The sulfate/thiosulfate import ATP-binding protein CysA, from bacteria, poses a problem of mixed chemistry. At this site, much of it built from loops, acidic and basic side chains lie among leucines, prolines and aromatic rings. A binder has to cover oily surface while accommodating charges of both signs.

Target sequence: MKELRITGATVRFGDKTVLDNFSLALPLEGITALSAPSGSGKTTLMRVIAGLQSGESGTVDGPAPRDIAVLFQEDRLLPWRTVEEHITDVLPPKRRQEADRWLALAELTGEEKSFPSALSGGMCRRLALARTLALGRALYLLDEPFNGVDPPRIGRMLSRIREQGVPVLLASHDRQVLDLADRVIVLDGPPLRVVP

Starting antibody Fv: VH: QVQLVQSGAEVKKPGSSVKVSCKASGGSRDLYAVHWVRQAPGQGLEWMGGIIMISGTADYNQRFKGRVTITADESTSTAYMELSSLRSEDTAVYYCARQRLIFFSRGGFEYWGQGTLVTVSS VL: DIVMTQTPLSLSVTPGQPASISCRSSQSLLDVNGDSALHWYLQKPGQSPQLLIYFASNRASGVPDRFSGSGSGTDFTLKISRVEAEDVGVYYCMQARTLPLTFGQGTKLEIK

Structure prediction before any mutation:
């Protein structure tokens, strides 16, 4: 079993310190939820873990950035691609049949030939999430992955995500998501800190 | 840094085919698309098509009507564009360009190859 | 096909003066996320194109802040607050809203 470990990470933007010698260790198994206020530095932490943000100092010991899949706040869907094509575009040819399973996970069965212009905001979010999961990486970093998604769907989708057996680190303010996670880490900032 | 290195210039006769390669370095295992854009002498830019490297899924500008085939060898990070039934109007510089798809970054074409001049003359 | 129309097609500017290039699409470029799928490139003499602005207003990495983009839907503008000698080249807008991806005709910027 692997562990994700951040040691002494420091990140500044101008004279604003967002991470100040920040350290955190968590198991790479199950679903870990980050509960943190807007502007606390949680997105900066996710970017550090994903190798998208370098700091003045510190280390990240865990999956290499290329083995991490990230879902940020924006869906960034391609208007000329169907729902199904969003999934198959990230799969090698021999795994194209998996698209049905990812769409079912996200409760988009029946929408395979639709384009993003025909989707609700919640459906667009579920498609973006399904696409991220289909990448098949060693760690998923999900920023508010259920924003705009109906509460009953959240429970079902989280259960299906857990069944994939891949570690998930997600940020959420949704109480249902926090209650269903395997562990919750409460953060505050800036600079970001763990709240006991 | 990502670099895109294209195959060298070619001189071709009308009716033949040309295959241009585009090899990426510094970006292995990232999810990205490679696009092909051509520029005839003194003219603007024309999109020909693009391919998602991991899936091999290609989209084409219908203007080329089946004369273009875009393929990918993800294991070597190399994309190929083949243009068949060449005409003198196909004389152009052919660029490859990368659009990164990982982390839902969909900026324009962030990285461009050096271009490959293809001259079609009888 | 979405037609992209740039004006002017040629622009001659005294160093230090502002420049403005317009790009108009025949259809709206707004996507489901509310982003306009409009990107700007500069092709300097003898070079490959390089990305300047993506999604109408975001500067690409390494692009000086004298470059700015604005607009939404069908009407877009690239501005250079103070033109420098290194800004010489041909500027292209590109739409990525629908296939085929299409470029404007280009705007050649020269120094007086």
């Amino acid at each position: 079993m692997k562990e994700l470990r951040i040691t002494g990470a420091t990140v500044r933007f101008g004279d604003k310190t967002v991470l100040d010698n920040f350290s955190l260790a968590l198991p790479l198994e199950g679903i870990t939820a980050l509960s943190a206020p807007s502007g606390s530095g949680k997105t900066t932490l996710m970017r550090v873990i994903a190798g998208l943000q370098s700091g003045e100092s510190g280390t990240v010991d865990g999956p290499a950035p290329r083995d991490i899949a990230v879902l940020f706040q924006e869906d960034r869907l391609l208007p000329w691609r169907t729902v199904e094509e969003h999934i198959t575009d990230v799969l090698p040819p021999k795994r194209r049949q998996e698209a049905d399973r990812w769409l079912a996970l996200a409760e988009l069965t029946g929408e395979e030939k639709s384009f993003p212009s025909a989707l609700s905001g919640g459906m667009c979010r579920r498609l973006a999430l399904a696409r991220t999961l289909a990448l098949g990486r060693a760690l998923y970093l999900l920023d508010e992955p259920f924003n705009g998604v109906d509460p009953p769907r959240i429970g079902r989708m989280l259960s299906r995500i857990r069944e994939q057996g891949v570690p998930v680190l997600l940020a959420s303010h949704d109480r249902q998501v926090l209650d269903l996670a395997d562990r919750v880490i409460v953060l505050d900032g800036p600079p970001l800190r763990v709240v006991p | 840094q990502v670099q895109l290195v294209q195959s060298g210039a070619e001189v071709k006769k009308p009716g033949s085919s040309v295959k241009v390669s585009c090899k990426a370095s510094g970006g292995s295992r990232d999810l990205y698309a490679v696009h092909w854009v051509r520029q005839a002498p003194g003219q603007g830019l024309e999109w020909m098509g693009g391919i998602i490297m991991i899936s091999g899924t290609a989209d084409y500008n219908q203007r080329f009507k089946g004369r273009v085939t875009i393929t990918a060898d993800e294991s070597t990070s190399t994309a190929y564009m083949e243009l068949s039934s060449l005409r003198s109007e196909d004389t152009a510089v052919y660029y490859c360009a990368r659009q990164r798809l990982i982390f839902f970054s969909r900026g324009g074409f962030e990285y461009w190859g050096q271009g490959t001049l293809v001259t079609v003359s009888s | 096909d979405i037609v992209m129309t740039q004006t002017p097609l040629s622009l001659s500017v005294t160093p230090g003066q502002p420049a403005s290039i317009s790009c108009r699409s025949s259809q709206s470029l707004l996507d489901v996320n509310g982003d306009s799928a409009l990107h700007w490139y500069l092709q300097k003499p003898g070079q490959s194109p390089q990305l300047l602005i993506y999604f109408a207003s975001n500067r690409a990495s390494g692009v000086p802040d004298r470059f700015s983009g604005s607009g939404s839907g069908t009407d877009f503008t690239l501005k250079i607050s103070r033109v420098e000698a290194e800004d010489v080249g041909v500027y292209y807008c590109m739409q990525a809203r629908t296939l085929p991806l299409t470029f404007g005709q280009g705007t050649k910027l020269e120094i007086k």

Binder residues carry H: for the heavy chain or L: for the light chain, and target residues have no prefix. Numbering runs sequentially along each chain, not by an antibody scheme. Each trial makes one mutation in the incumbent, the best design so far. All structures and outcomes here are computed predictions, plausible but untested by experiment.

## Trial 1: L:T98Q

L:T98, in CDR-L3, only grazes W80. Is L:T98Q an improvement over the starting design?

Prediction: Yes, an improvement, and it becomes the incumbent. The glutamine touches W80 just as lightly, so the contacts do not explain the gain.

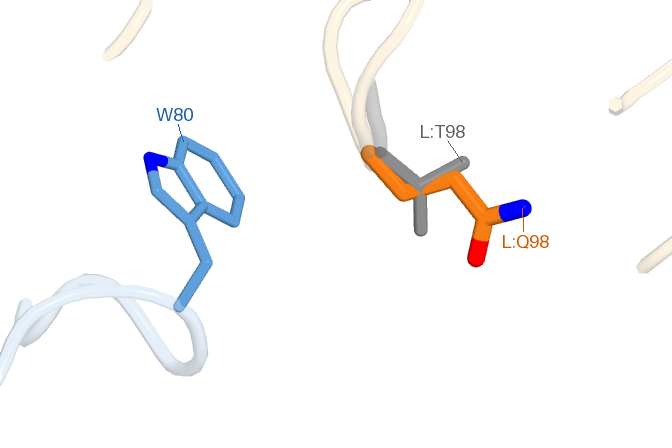
L:T98Q beside W80, with the old binder laid onto the new pose, the old side chain gray, the new one orange and the target blue. Only one of the repeated predictions is pictured each time, with dashes for its possible hydrogen bonds; the discussion ignores those that don't recur across predictions.

## Trial 2: H:D59I

H:D59, in CDR-H2, forms a salt bridge with R81. Does H:D59I make a stronger binder, a weaker one, or no difference?

Prediction: A weaker binder. Isoleucine finds no lasting contact, and in CDR-H3, H:F104 loses T132 while H:S105 loses R76. The likely cause is that a hydrocarbon side chain cannot pair with the charge on R81.

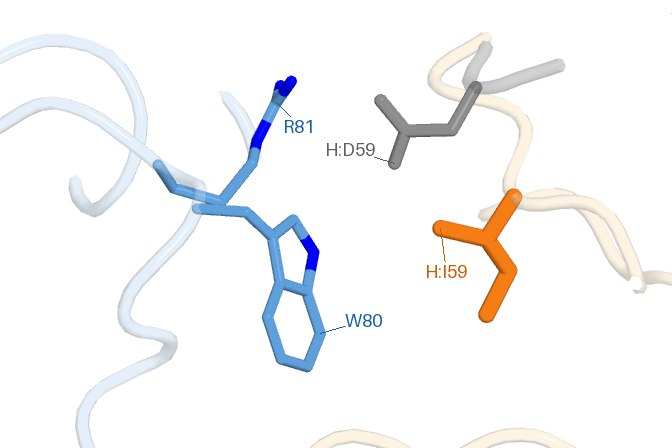
H:D59I with target residues W80 and R81.

## Trial 3: H:D59G

The incumbent still pairs H:D59 with R81. Does H:D59G reduce affinity for the target?

Prediction: Yes, modelled affinity drops sharply, and the variant cannot be placed reliably on the target. Like isoleucine, glycine gives up the salt bridge, and it may also loosen the backbone.

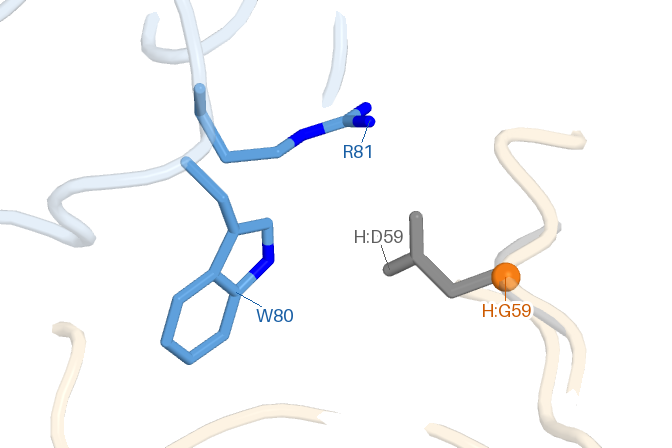
H:D59G laid onto the incumbent's pose, near W80 and R81.

## Trial 4: H:L31V

H:L31, in CDR-H1, rests against V90 in a target helix. Does H:L31V affect binding?

Prediction: It doesn't appear to, and the incumbent stays. The shorter valine brushes D89 and L135, while H:F104 loses its packing against T132 and L135. Leucine's fit against V90 may therefore contribute little.

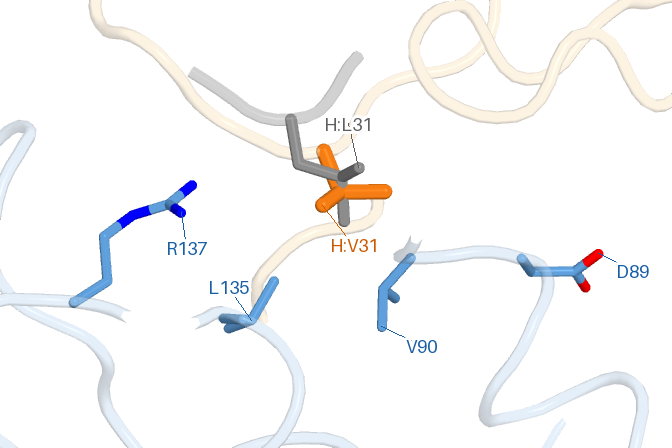
H:L31V among D89, V90, L135 and R137.

## Trial 5: H:S55K

H:S55, in CDR-H2, lies against D89 and hydrogen-bonds to that residue's backbone, while its own backbone bonds to R96. Would H:S55K bind better or worse than the incumbent?

Prediction: Far worse. No dependable bound arrangement emerges. A long, charged lysine probably cannot reproduce serine's close hydrogen bonding, and nearby R96 may repel it.

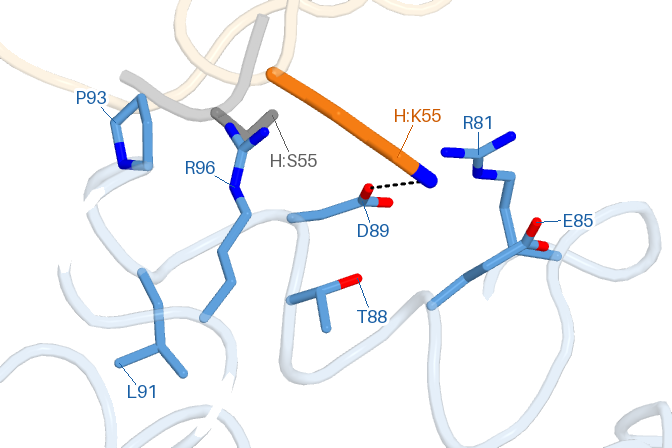
H:S55K with surrounding target residues, including R81, E85, D89 and R96.

## Trial 6: H:I52Y

H:I52, also in CDR-H2, presses against D89. Is H:I52Y an improvement over the incumbent?

Prediction: No, it is a large step backward. The binder's placement becomes uncertain, so new contacts cannot be assigned. The tyrosine ring may be too bulky for the space that isoleucine fills.

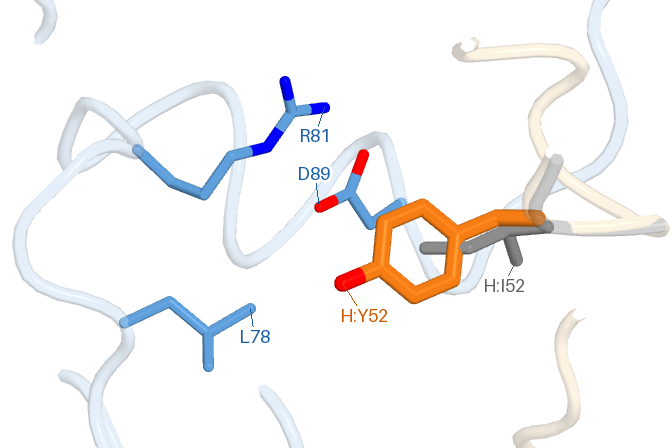
H:I52Y superimposed on the incumbent's pose, with L78, R81 and D89.

## Trial 7: L:L99V

L:L99, in CDR-L3, sits against W80. Does L:L99V count as a stronger binder, a weaker binder, or no change?

Prediction: A much weaker binder, without a trustworthy pose. Valine is still hydrophobic, but it is shorter and branches nearer the backbone. Reach and shape seem to matter for meeting the tryptophan ring.

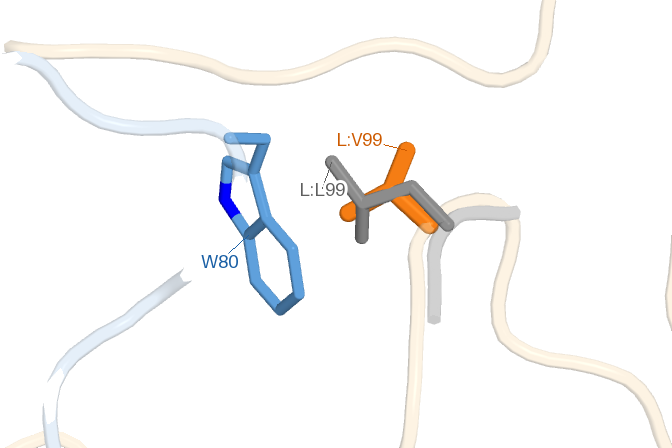
L:L99V laid onto the incumbent's pose beside W80.

## Trial 8: H:S55F

H:S55 retains its hydrogen bonds with D89 and R96 in the incumbent. Does H:S55F lower affinity?

Prediction: Yes, expected affinity falls steeply, and the complex is poorly defined. Phenylalanine is uncharged, so the drawbacks it shares with lysine are probably bulk and the missing hydroxyl.

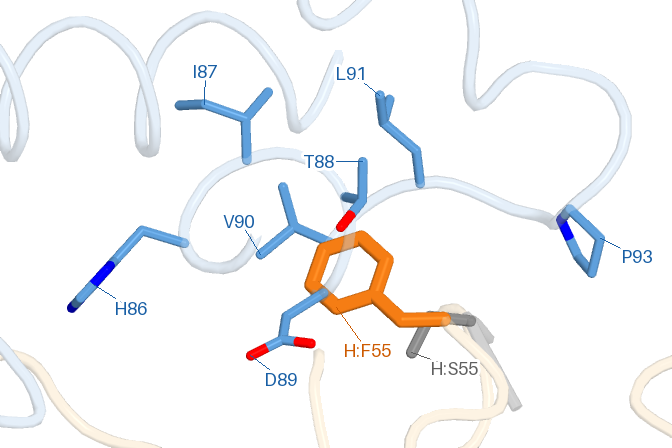
H:S55F overlaid on the incumbent's pose, with H86 through L91 and P93.

## Trial 9: H:S55P

The same serine uses its backbone to engage R96 as it nestles against D89. Does H:S55P change how well the binder holds the target?

Prediction: It seems to: binding weakens greatly, with no convincing docked structure. Proline is compact, but it lacks both a hydroxyl and a backbone NH, and it constrains the loop. All three replacements suggest that this spot needs hydrogen bonding as well as small size.

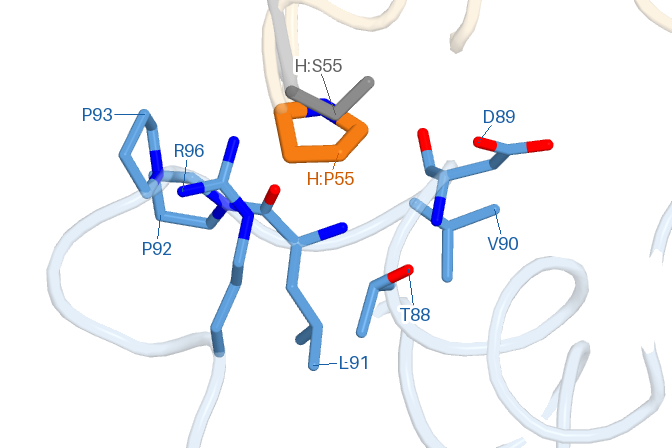
H:S55P placed on the incumbent's pose, with T88 through P93 and R96.

## Trial 10: H:T57E

H:T57, in CDR-H2, hydrogen-bonds to D89. Would H:T57E bind better or worse than the incumbent?

Prediction: Much worse, and where the variant would sit is unclear. Glutamate replaces a hydrogen-bond donor with a negative charge beside an aspartate, plausibly turning attraction into repulsion.

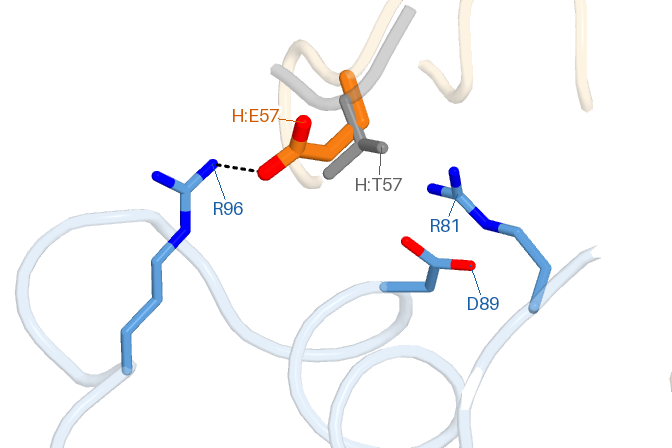
H:T57E near R81, D89 and R96.

## Trial 11: H:R100G

H:R100, in CDR-H3, makes only glancing contact with target L52. Does H:R100G improve on the incumbent?

Prediction: Yes, it does, and it joins L:T98Q in the incumbent. Glycine has no persistent target contact, so no new interaction accounts for the gain. Removing a large cation near an arginine-rich surface may help, as may a more flexible loop.

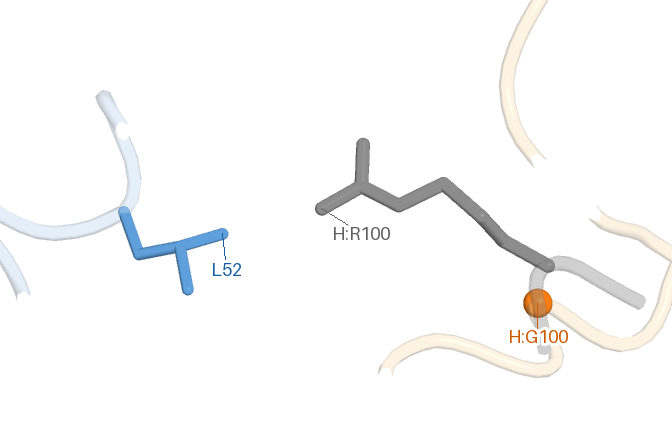
H:R100G beside target residue L52.

## Trial 12: L:R97Q

L:R97, in CDR-L3, leans on P79. Where does L:R97Q belong: stronger binder, weaker binder, or no change?

Prediction: Essentially no change, so arginine stays. Glutamine skims P79 and W80, which suggests that neither the positive charge nor the closer packing is essential here.

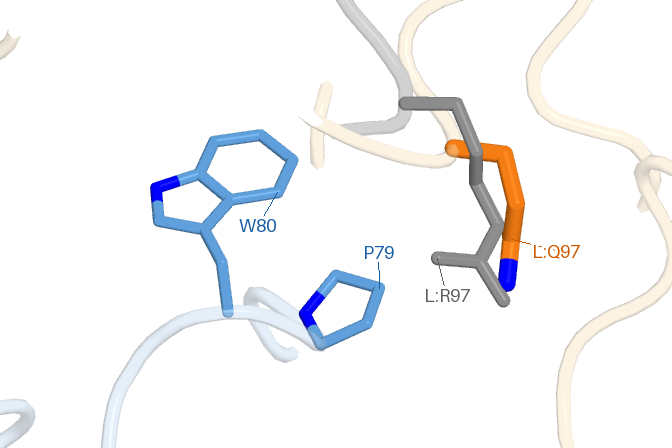
L:R97Q with P79 and W80.

## Trial 13: L:N33D

L:N33, in CDR-L1, lies against E74 and D75 and hydrogen-bonds to the backbone of D75. Does L:N33D reduce affinity?

Prediction: No, computed affinity rises greatly, and the mutation is kept. Aspartate preserves those contacts and adds a salt bridge with R76 and a hydrogen bond to its backbone. L:D31 also gains a salt bridge with R76, although H:F104 loses contact with L135. The pairing around R76 apparently outweighs the cost of a negative charge close to D75.

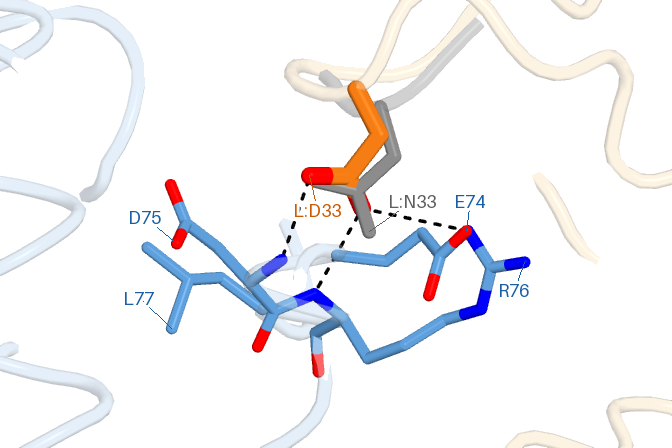
L:N33D alongside E74, D75, R76 and L77.

## Trial 14: H:L31D

In the current incumbent, H:L31 of CDR-H1 contacts both V90 and L135. Does H:L31D affect binding?

Prediction: It seems to: binding improves, and this variant becomes the incumbent. The aspartate itself holds no steady contact. However, H:S28 now meets P65 and forms a backbone-to-backbone hydrogen bond with R66, and H:R29 bonds to the backbone of P65. As the valine trial suggests, leucine's packing looks dispensable, and a polar replacement may let the loop settle differently.

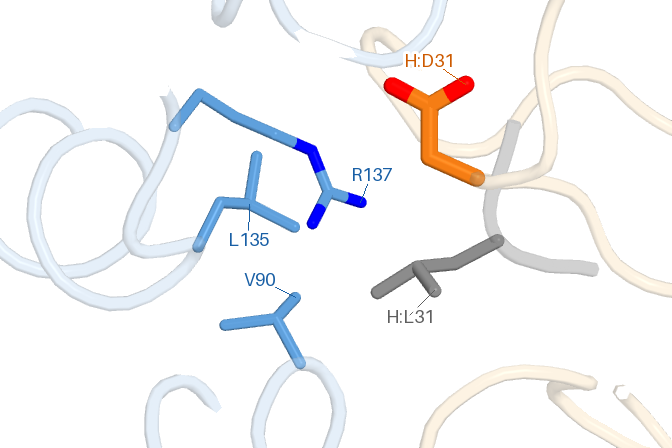
H:L31D with V90, L135 and R137.

## Which design comes out best?

The best design carries L:T98Q, H:R100G, L:N33D and H:L31D. It is predicted to bind far better than the start, and its interface is modelled with confidence.

Final sequence: VH: QVQLVQSGAEVKKPGSSVKVSCKASGGSRDDYAVHWVRQAPGQGLEWMGGIIMISGTADYNQRFKGRVTITADESTSTAYMELSSLRSEDTAVYYCARQGLIFFSRGGFEYWGQGTLVTVSS VL: DIVMTQTPLSLSVTPGQPASISCRSSQSLLDVDGDSALHWYLQKPGQSPQLLIYFASNRASGVPDRFSGSGSGTDFTLKISRVEAEDVGVYYCMQARQLPLTFGQGTKLEIK

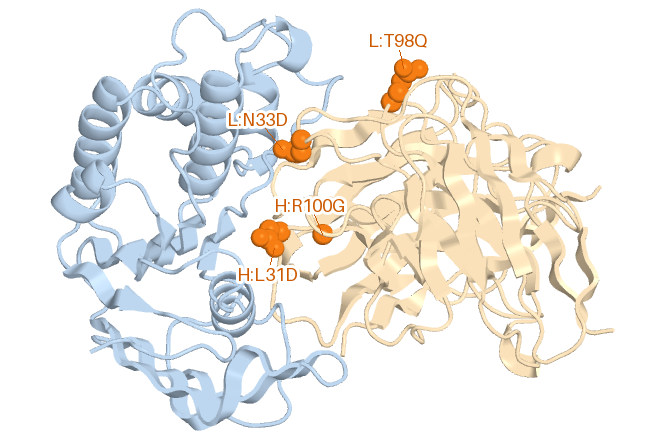
The whole final complex, with the target pale blue, the binder pale orange and side chains that differ from the start as orange spheres.

## What does this target want from a binder?

The predictions favor acidic side chains facing the target's arginines. L:D31, L:D33 and L:D35 gather around R76, and H:D59 pairs with R81. H:D30 bridges to R66 and R137, and framework H:E74 to R66. Of these positions, only L:33 and H:59 are tested directly.

They also favor a close fit around D89, with isoleucine at H:52, a small hydrogen-bonding serine at H:55 and threonine at H:57. Against W80, L:99 appears to need the reach of leucine. CDR-H3 supplies further packing, not probed by mutation, through H:I102 on A69 and V70, H:F104 on R76 and L78, and H:S105 on F72. Direct contact is not needed everywhere: glycine at H:100 and aspartate at H:31 are preferred without it, and L:97 tolerates glutamine's lighter touch.

The changes to avoid, by these predictions, are extra bulk at H:52 or H:55, proline at H:55, a negative charge at H:57, a shorter side chain at L:99 and loss of the acid at H:59.